Scientist: The target is bacterial cytidine deaminase, with this sequence: MELSPQERTQLCQAAKKAAQLAYAPYSKFRVGAAVLGKNKIYEGTNVENASYGLCLCAERSALAYAISQGEREFRAIAVACIDAKDPNNIQLMMPCGACRQWIAELAPNAEIIICGTDHQSFSLEDLLPMAFRLE

The starting binder is a nanobody, numbered sequentially along its chain: QVKLEESGGGLVQAGRSLRLSCAASEHLSSHYATGWFRQAPGKERESVAVIDYDGDFTSYADSVKGRFTISRDNAKKTLYLQMNSLKPEDTAVYYCAAILLARNQILSWGQGTQVTVSS

Colleague: All structures and outcomes here are computed predictions about the interface, not measurements.

Scientist: Binder Phe57 in CDR2 contacts target Tyr26 and Ala50. Arg103 in CDR3 forms a salt bridge with target Glu59, hydrogen-bonds to the Met93 and Met94 backbone, and touches Phe29 and Val31. How does binding shift with Phe57→Tyr/Arg103→Leu?

Colleague: Sharply downward, in the prediction, with no reliable bound arrangement. Leucine cannot supply arginine's charge or side-chain hydrogen bonds, a plausible cause, though the substitutions aren't separated.

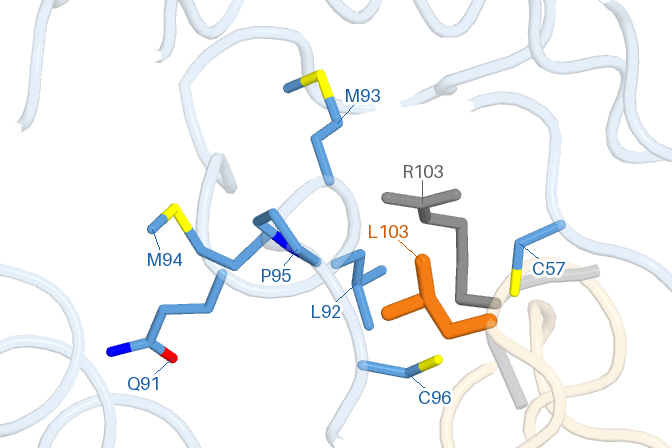
Arg103→Leu near target Cys57, Met93, Met94 and Cys96, with the old side chain gray, the new one orange and target residues blue. Throughout, dashed lines are the polar contacts of just the one model drawn; only those that persist from model to model count as bonds in the text.

Scientist: Binder Val50 in CDR2 rests against target Tyr52. Would Val50→Pro bind more strongly or weakly?

Colleague: More weakly, as modelled. Proline still touches Tyr52, so the contacts don't explain it; its rigid backbone may suit this strand poorly.

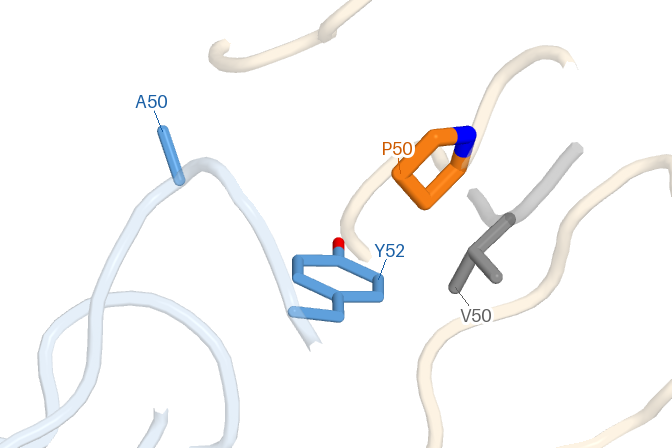
Val50→Pro beside target Ala50 and Tyr52.

Scientist: Is Phe57→Arg, replacing the ring against target Tyr26 and Ala50, worth synthesizing for tighter binding?

Colleague: Probably not; predicted binding is about unchanged. Arginine keeps both contacts and hydrogen-bonds to the target's Asn49 backbone. However, binder Phe37 and Ile99 lose target Tyr52, and binder Leu101 loses target Cys55, perhaps cancelling the gain.

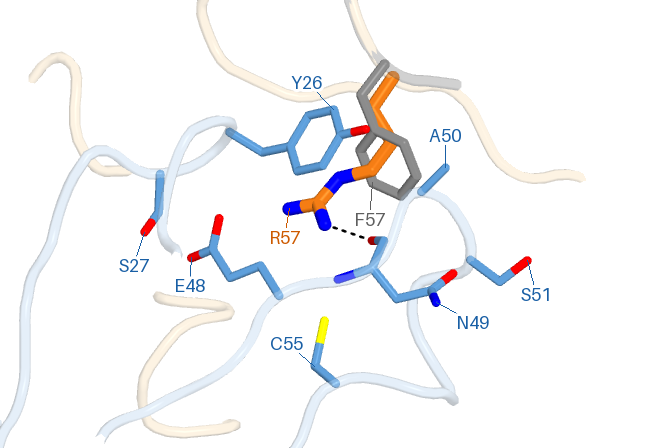
Phe57→Arg near target Tyr26, Asn49 and Ala50.

Scientist: Is Phe57→Tyr/Arg103→Glu predicted to be better? It alters that same ring and the partner of target Glu59.

Colleague: No, far worse, with no dependable placement. Glutamate would probably repel Glu59. Both Arg103 replacements come with Tyr57, however, so arginine's importance remains an inference.

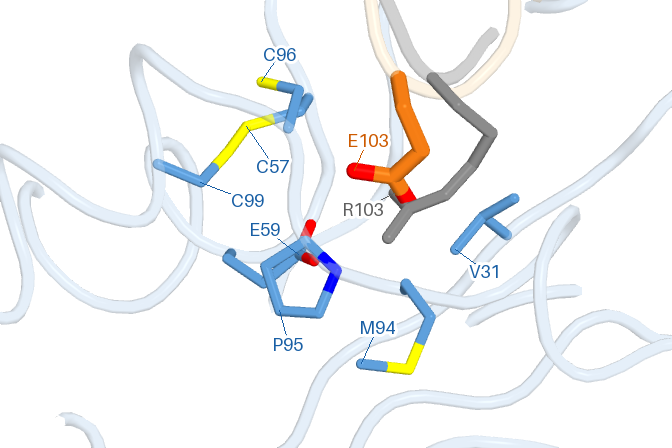
Arg103→Glu near target Val31, Glu59 and Met94.

Scientist: Binder Ala102 in CDR3 sits against target Phe29. Would Ala102→Phe beat the current lead, still the starting design?

Colleague: It is expected to fall far short, and no convincing complex emerges. There is probably too little room for a ring.

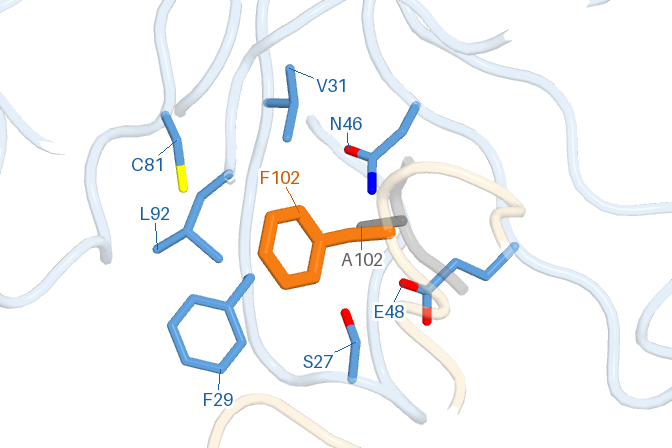
Ala102→Phe near target Phe29, Val31 and Glu48.

Scientist: Binder Tyr32 in CDR1 only grazes target Leu92, while Ala102 meets target Phe29. Does Tyr32→Phe/Ala102→Ser shift binding?

Colleague: Not appreciably, by the prediction. Phe32 has no lasting contact. Ser102 stays against Phe29, hydrogen-bonds to its backbone, and engages target Glu48, including through a hydrogen bond from its own backbone. Serine seems small enough to fit.

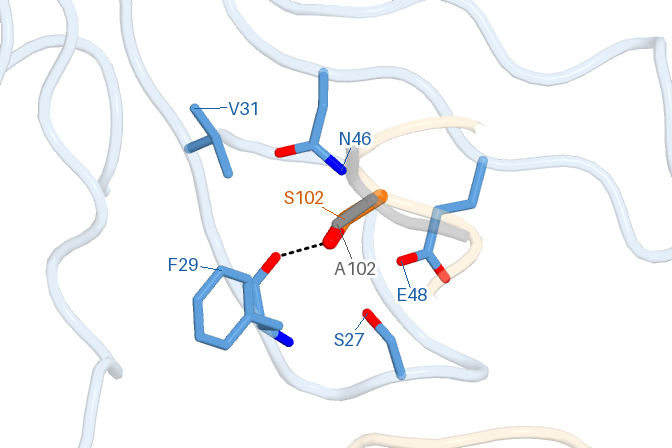
Ala102→Ser near target Phe29, Asn46 and Glu48.

Scientist: Binder Ser30 in CDR1 brushes target Ser27, and Leu100 in CDR3 leans on target Phe29. Is Ser30→Thr/Leu100→Asn stronger or weaker?

Colleague: Predicted weaker. Thr30 remains peripheral, Asn100 only skims target Phe29 and Leu92, and binder Phe37 loses target Tyr52. A polar amide probably suits that hydrophobic patch poorly, though Thr30 could contribute.

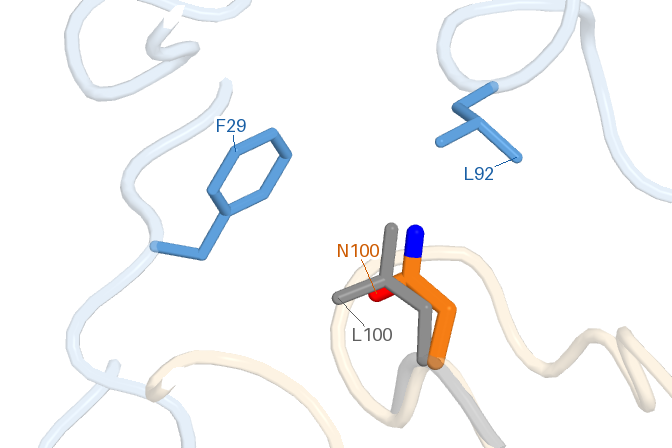
Leu100→Asn beside target Phe29 and Leu92.

Scientist: Binder Asn104 in CDR3 hydrogen-bonds to the target's Cys55 backbone and touches Cys57 and Cys96. Is Asn104→Gln worth making?

Colleague: Probably not on its own; computed binding is comparable. The longer residue instead lies against target Tyr52 and hydrogen-bonds with its backbone and with target Arg60, while binder Phe37 loses Tyr52. It looks like an even trade.

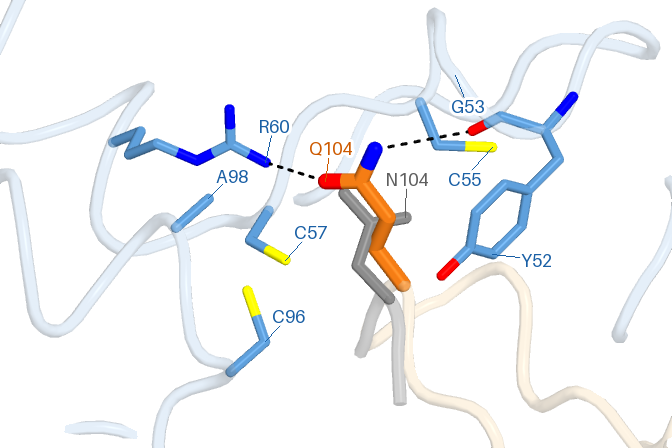
Asn104→Gln near target Tyr52, Cys55 and Arg60.

Scientist: Binder Ser59 in CDR2 lightly touches target Ala50, Ser51 and Tyr52. Is Ser59→Asn predicted to bind better?

Colleague: No, about the same. Asparagine settles against Ala50, apparently too small a gain to matter.

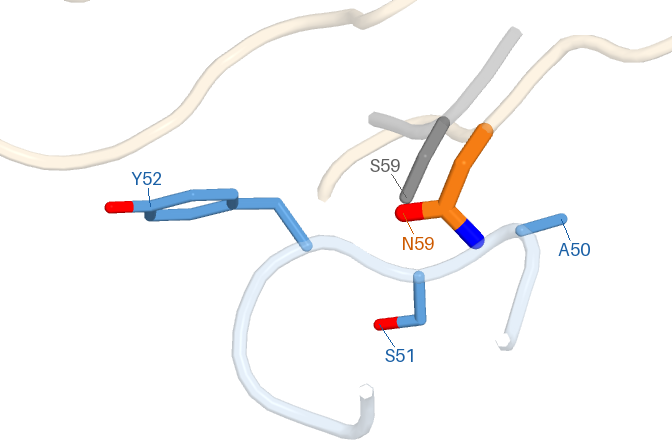
Ser59→Asn beside target Ala50, Ser51 and Tyr52.

Scientist: Would Ser30→Arg/Ala102→Ser beat the current lead? The old residues graze target Ser27 and rest on target Phe29, respectively.

Colleague: They would probably be even, as modelled. Arg30 merely brushes target Ser27 and Lys28. Ser102 again hydrogen-bonds with target Phe29 and Glu48, possibly just repaying the cost of taking its hydroxyl out of water.

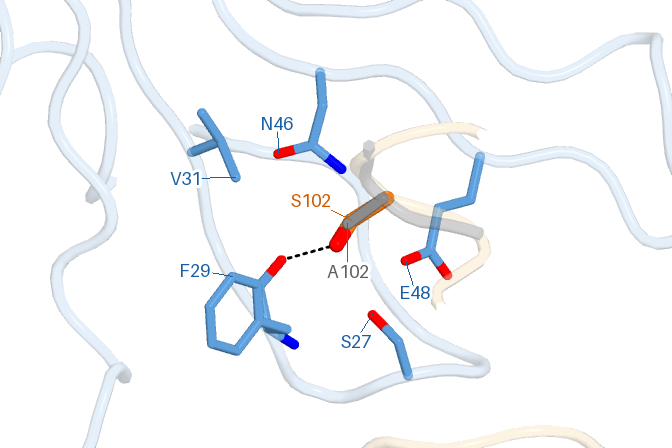
Ala102→Ser near target Ser27, Phe29 and Glu48.

Scientist: How does binding shift with Ala102→Met, a flexible chain where alanine meets target Phe29?

Colleague: Predicted binding drops steeply, and the binder finds no trustworthy position. Flexibility apparently cannot make up for the added bulk.

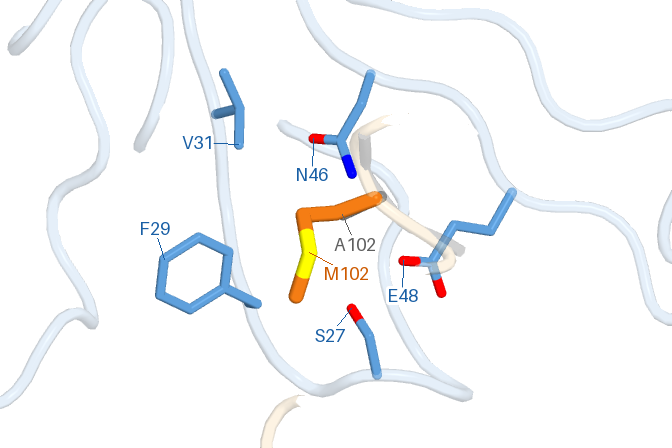
Ala102→Met near target Phe29, Val31 and Asn46.

Scientist: Binder Asp54 in CDR2 forms a salt bridge with target Lys28. Is Asp54→Asn stronger or weaker?

Colleague: Neither, in the prediction. Asn54 makes no persistent contact, so the bridge seems dispensable, perhaps because water competes for those charges.

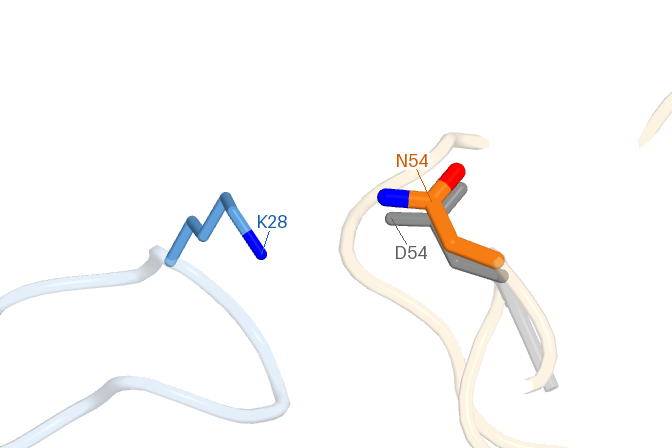
Asp54→Asn beside target Lys28.

Scientist: Is Ala102→Ile, at the contact with target Phe29, worth synthesizing?

Colleague: No, it is predicted to bind far worse, with no credible docking. Phenylalanine, methionine and isoleucine all do badly here while serine is tolerated, suggesting a size limit.

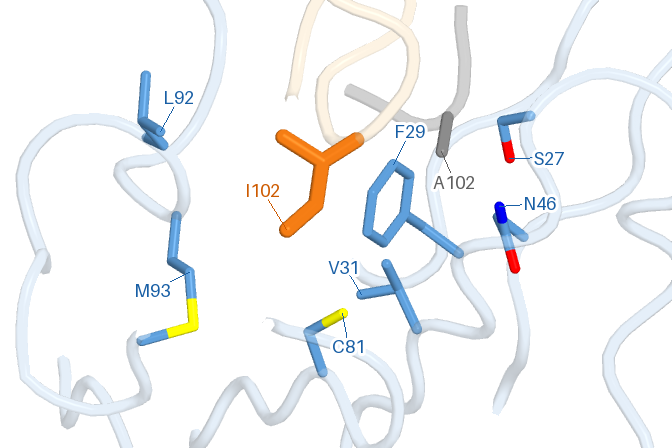
Ala102→Ile near target Phe29, Val31 and Leu92.

Scientist: Binder Asp52 in CDR2 hardly reaches target Tyr26, and Leu100 contacts target Phe29. Is Asp52→Gly/Leu100→Phe predicted to be better?

Colleague: Yes, and it becomes the current lead. Gly52 has no stable contact, while Phe100 spans target Phe29 and Leu92. Binder Asp56 takes over the salt bridge to target Lys28 from Asp54; binder His31 no longer rests on Lys28, nor Arg103 on Phe29. The ring plausibly covers the hydrophobic patch better, but glycine may also help by letting CDR2 adjust.

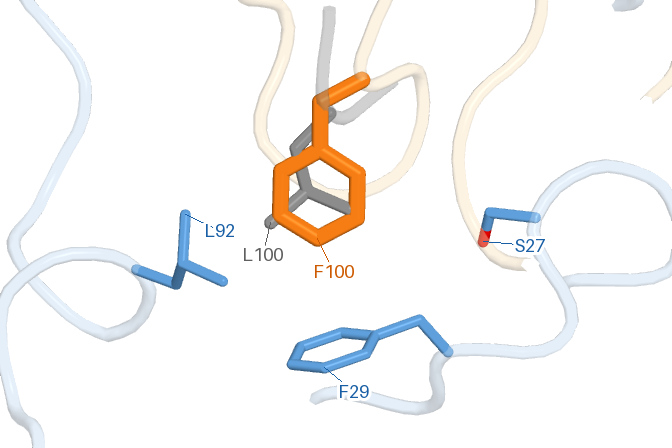
Leu100→Phe near target Ser27, Phe29 and Leu92.

Scientist: Would adding Phe57→Trp, at the contact with target Tyr26 and Ala50, beat that lead?

Colleague: Most likely, the prediction says, so it is carried forward. Tryptophan keeps both contacts and hydrogen-bonds to the Tyr26 backbone. Its broad ring and NH donor probably suit a loop offering both nonpolar surface and a backbone carbonyl.

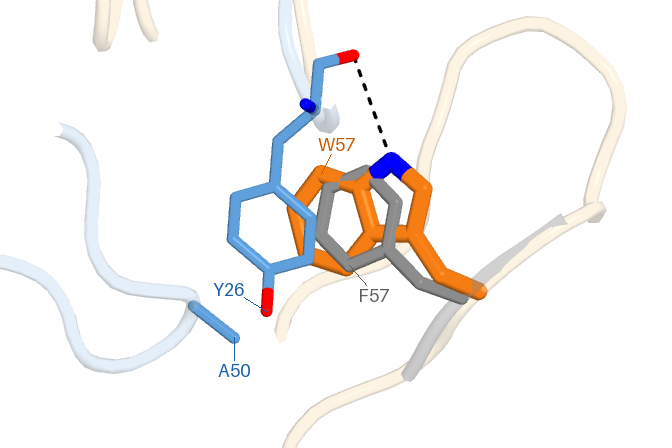
Phe57→Trp beside target Tyr26 and Ala50.

Scientist: In this lead, binder His31 in CDR1 hydrogen-bonds to the target's Ser27 and Lys28 backbone and touches Phe29. Binder Ser59 skims target Ala50 and Ser51. How does His31→Leu/Ser59→Gly shift binding?

Colleague: Far downward, as computed. Leu31 keeps Phe29 but loses the hydrogen bonds, and Gly59 makes no steady contact, although binder Asn104 gains contact with target Tyr52. Losing histidine's bonds is a likely cause, but glycine might also loosen its strand.

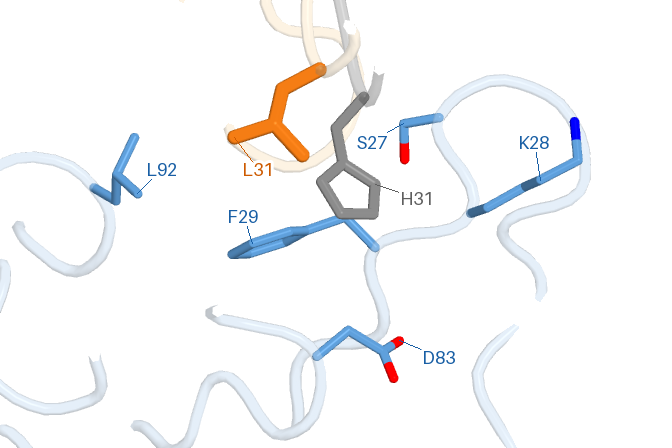
His31→Leu near target Ser27, Lys28 and Phe29.

Scientist: Binder Ser59 grazes target Ala50 and Ser51, and Asn104 now only brushes target Tyr52, Gly53, Cys55, Cys57 and Arg60. Is Ser59→Asp/Asn104→Gln stronger or weaker?

Colleague: Predicted stronger, so both are kept. Asp59 rests against Ala50. Gln104 nestles against Tyr52 and Cys55, hydrogen-bonding to Arg60 and the backbone of Tyr52, Gly53 and Cys55. Glutamine alone was neutral earlier, so its reach may pay off only once asparagine's contacts have weakened, or Asp59 may be contributing.

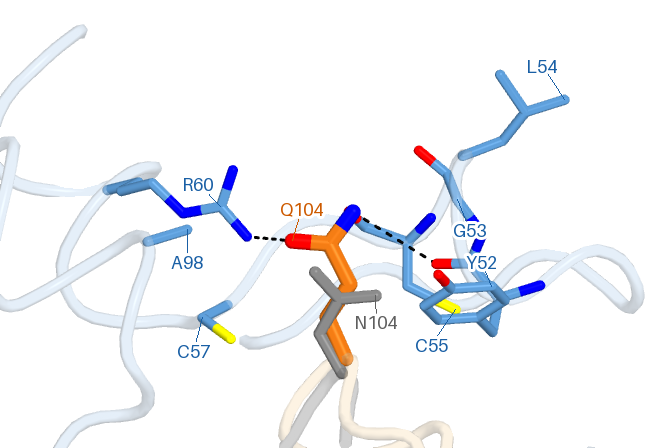
Asn104→Gln near target Tyr52, Gly53, Cys55 and Arg60.

Scientist: Which design is best overall?

Colleague: That one, carrying Asp52→Gly/Phe57→Trp/Ser59→Asp/Leu100→Phe/Asn104→Gln. It is predicted to bind far better than the start, with a confidently modelled interface. Its sequence is: QVKLEESGGGLVQAGRSLRLSCAASEHLSSHYATGWFRQAPGKERESVAVIGYDGDWTDYADSVKGRFTISRDNAKKTLYLQMNSLKPEDTAVYYCAAIFLARQQILSWGQGTQVTVSS

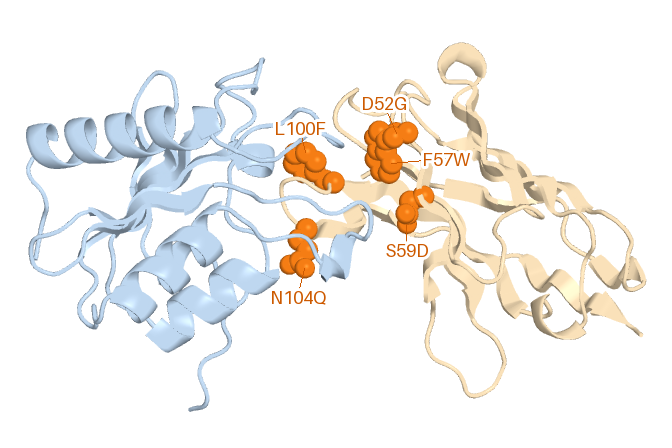
The whole final complex, with the target pale blue, the binder pale orange and side chains that differ from the start as orange spheres.

Scientist: What does this target want from a binder?

Colleague: The predictions favor an interface centered on CDR3: a large hydrophobic residue such as Phe100 over target Phe29 and Leu92, a small one at 102, Arg103 paired with target Glu59, and Gln104 reaching Arg60 and the nearby target backbone. Nonpolar binder residues Phe37, Ile99, Leu101 and Ile106 surround target Tyr52. Outside CDR3, they favor Trp57 and His31, which combine ring contacts with hydrogen bonds to the backbone at target Tyr26 and Ser27.

They argue against bulk at binder position 102 and proline at 50. Replacing Arg103 or His31, or making position 100 polar, also looks risky, though that evidence comes from paired substitutions. Extra hydrogen bonds alone don't guarantee better predicted binding, especially when existing contacts are lost in exchange.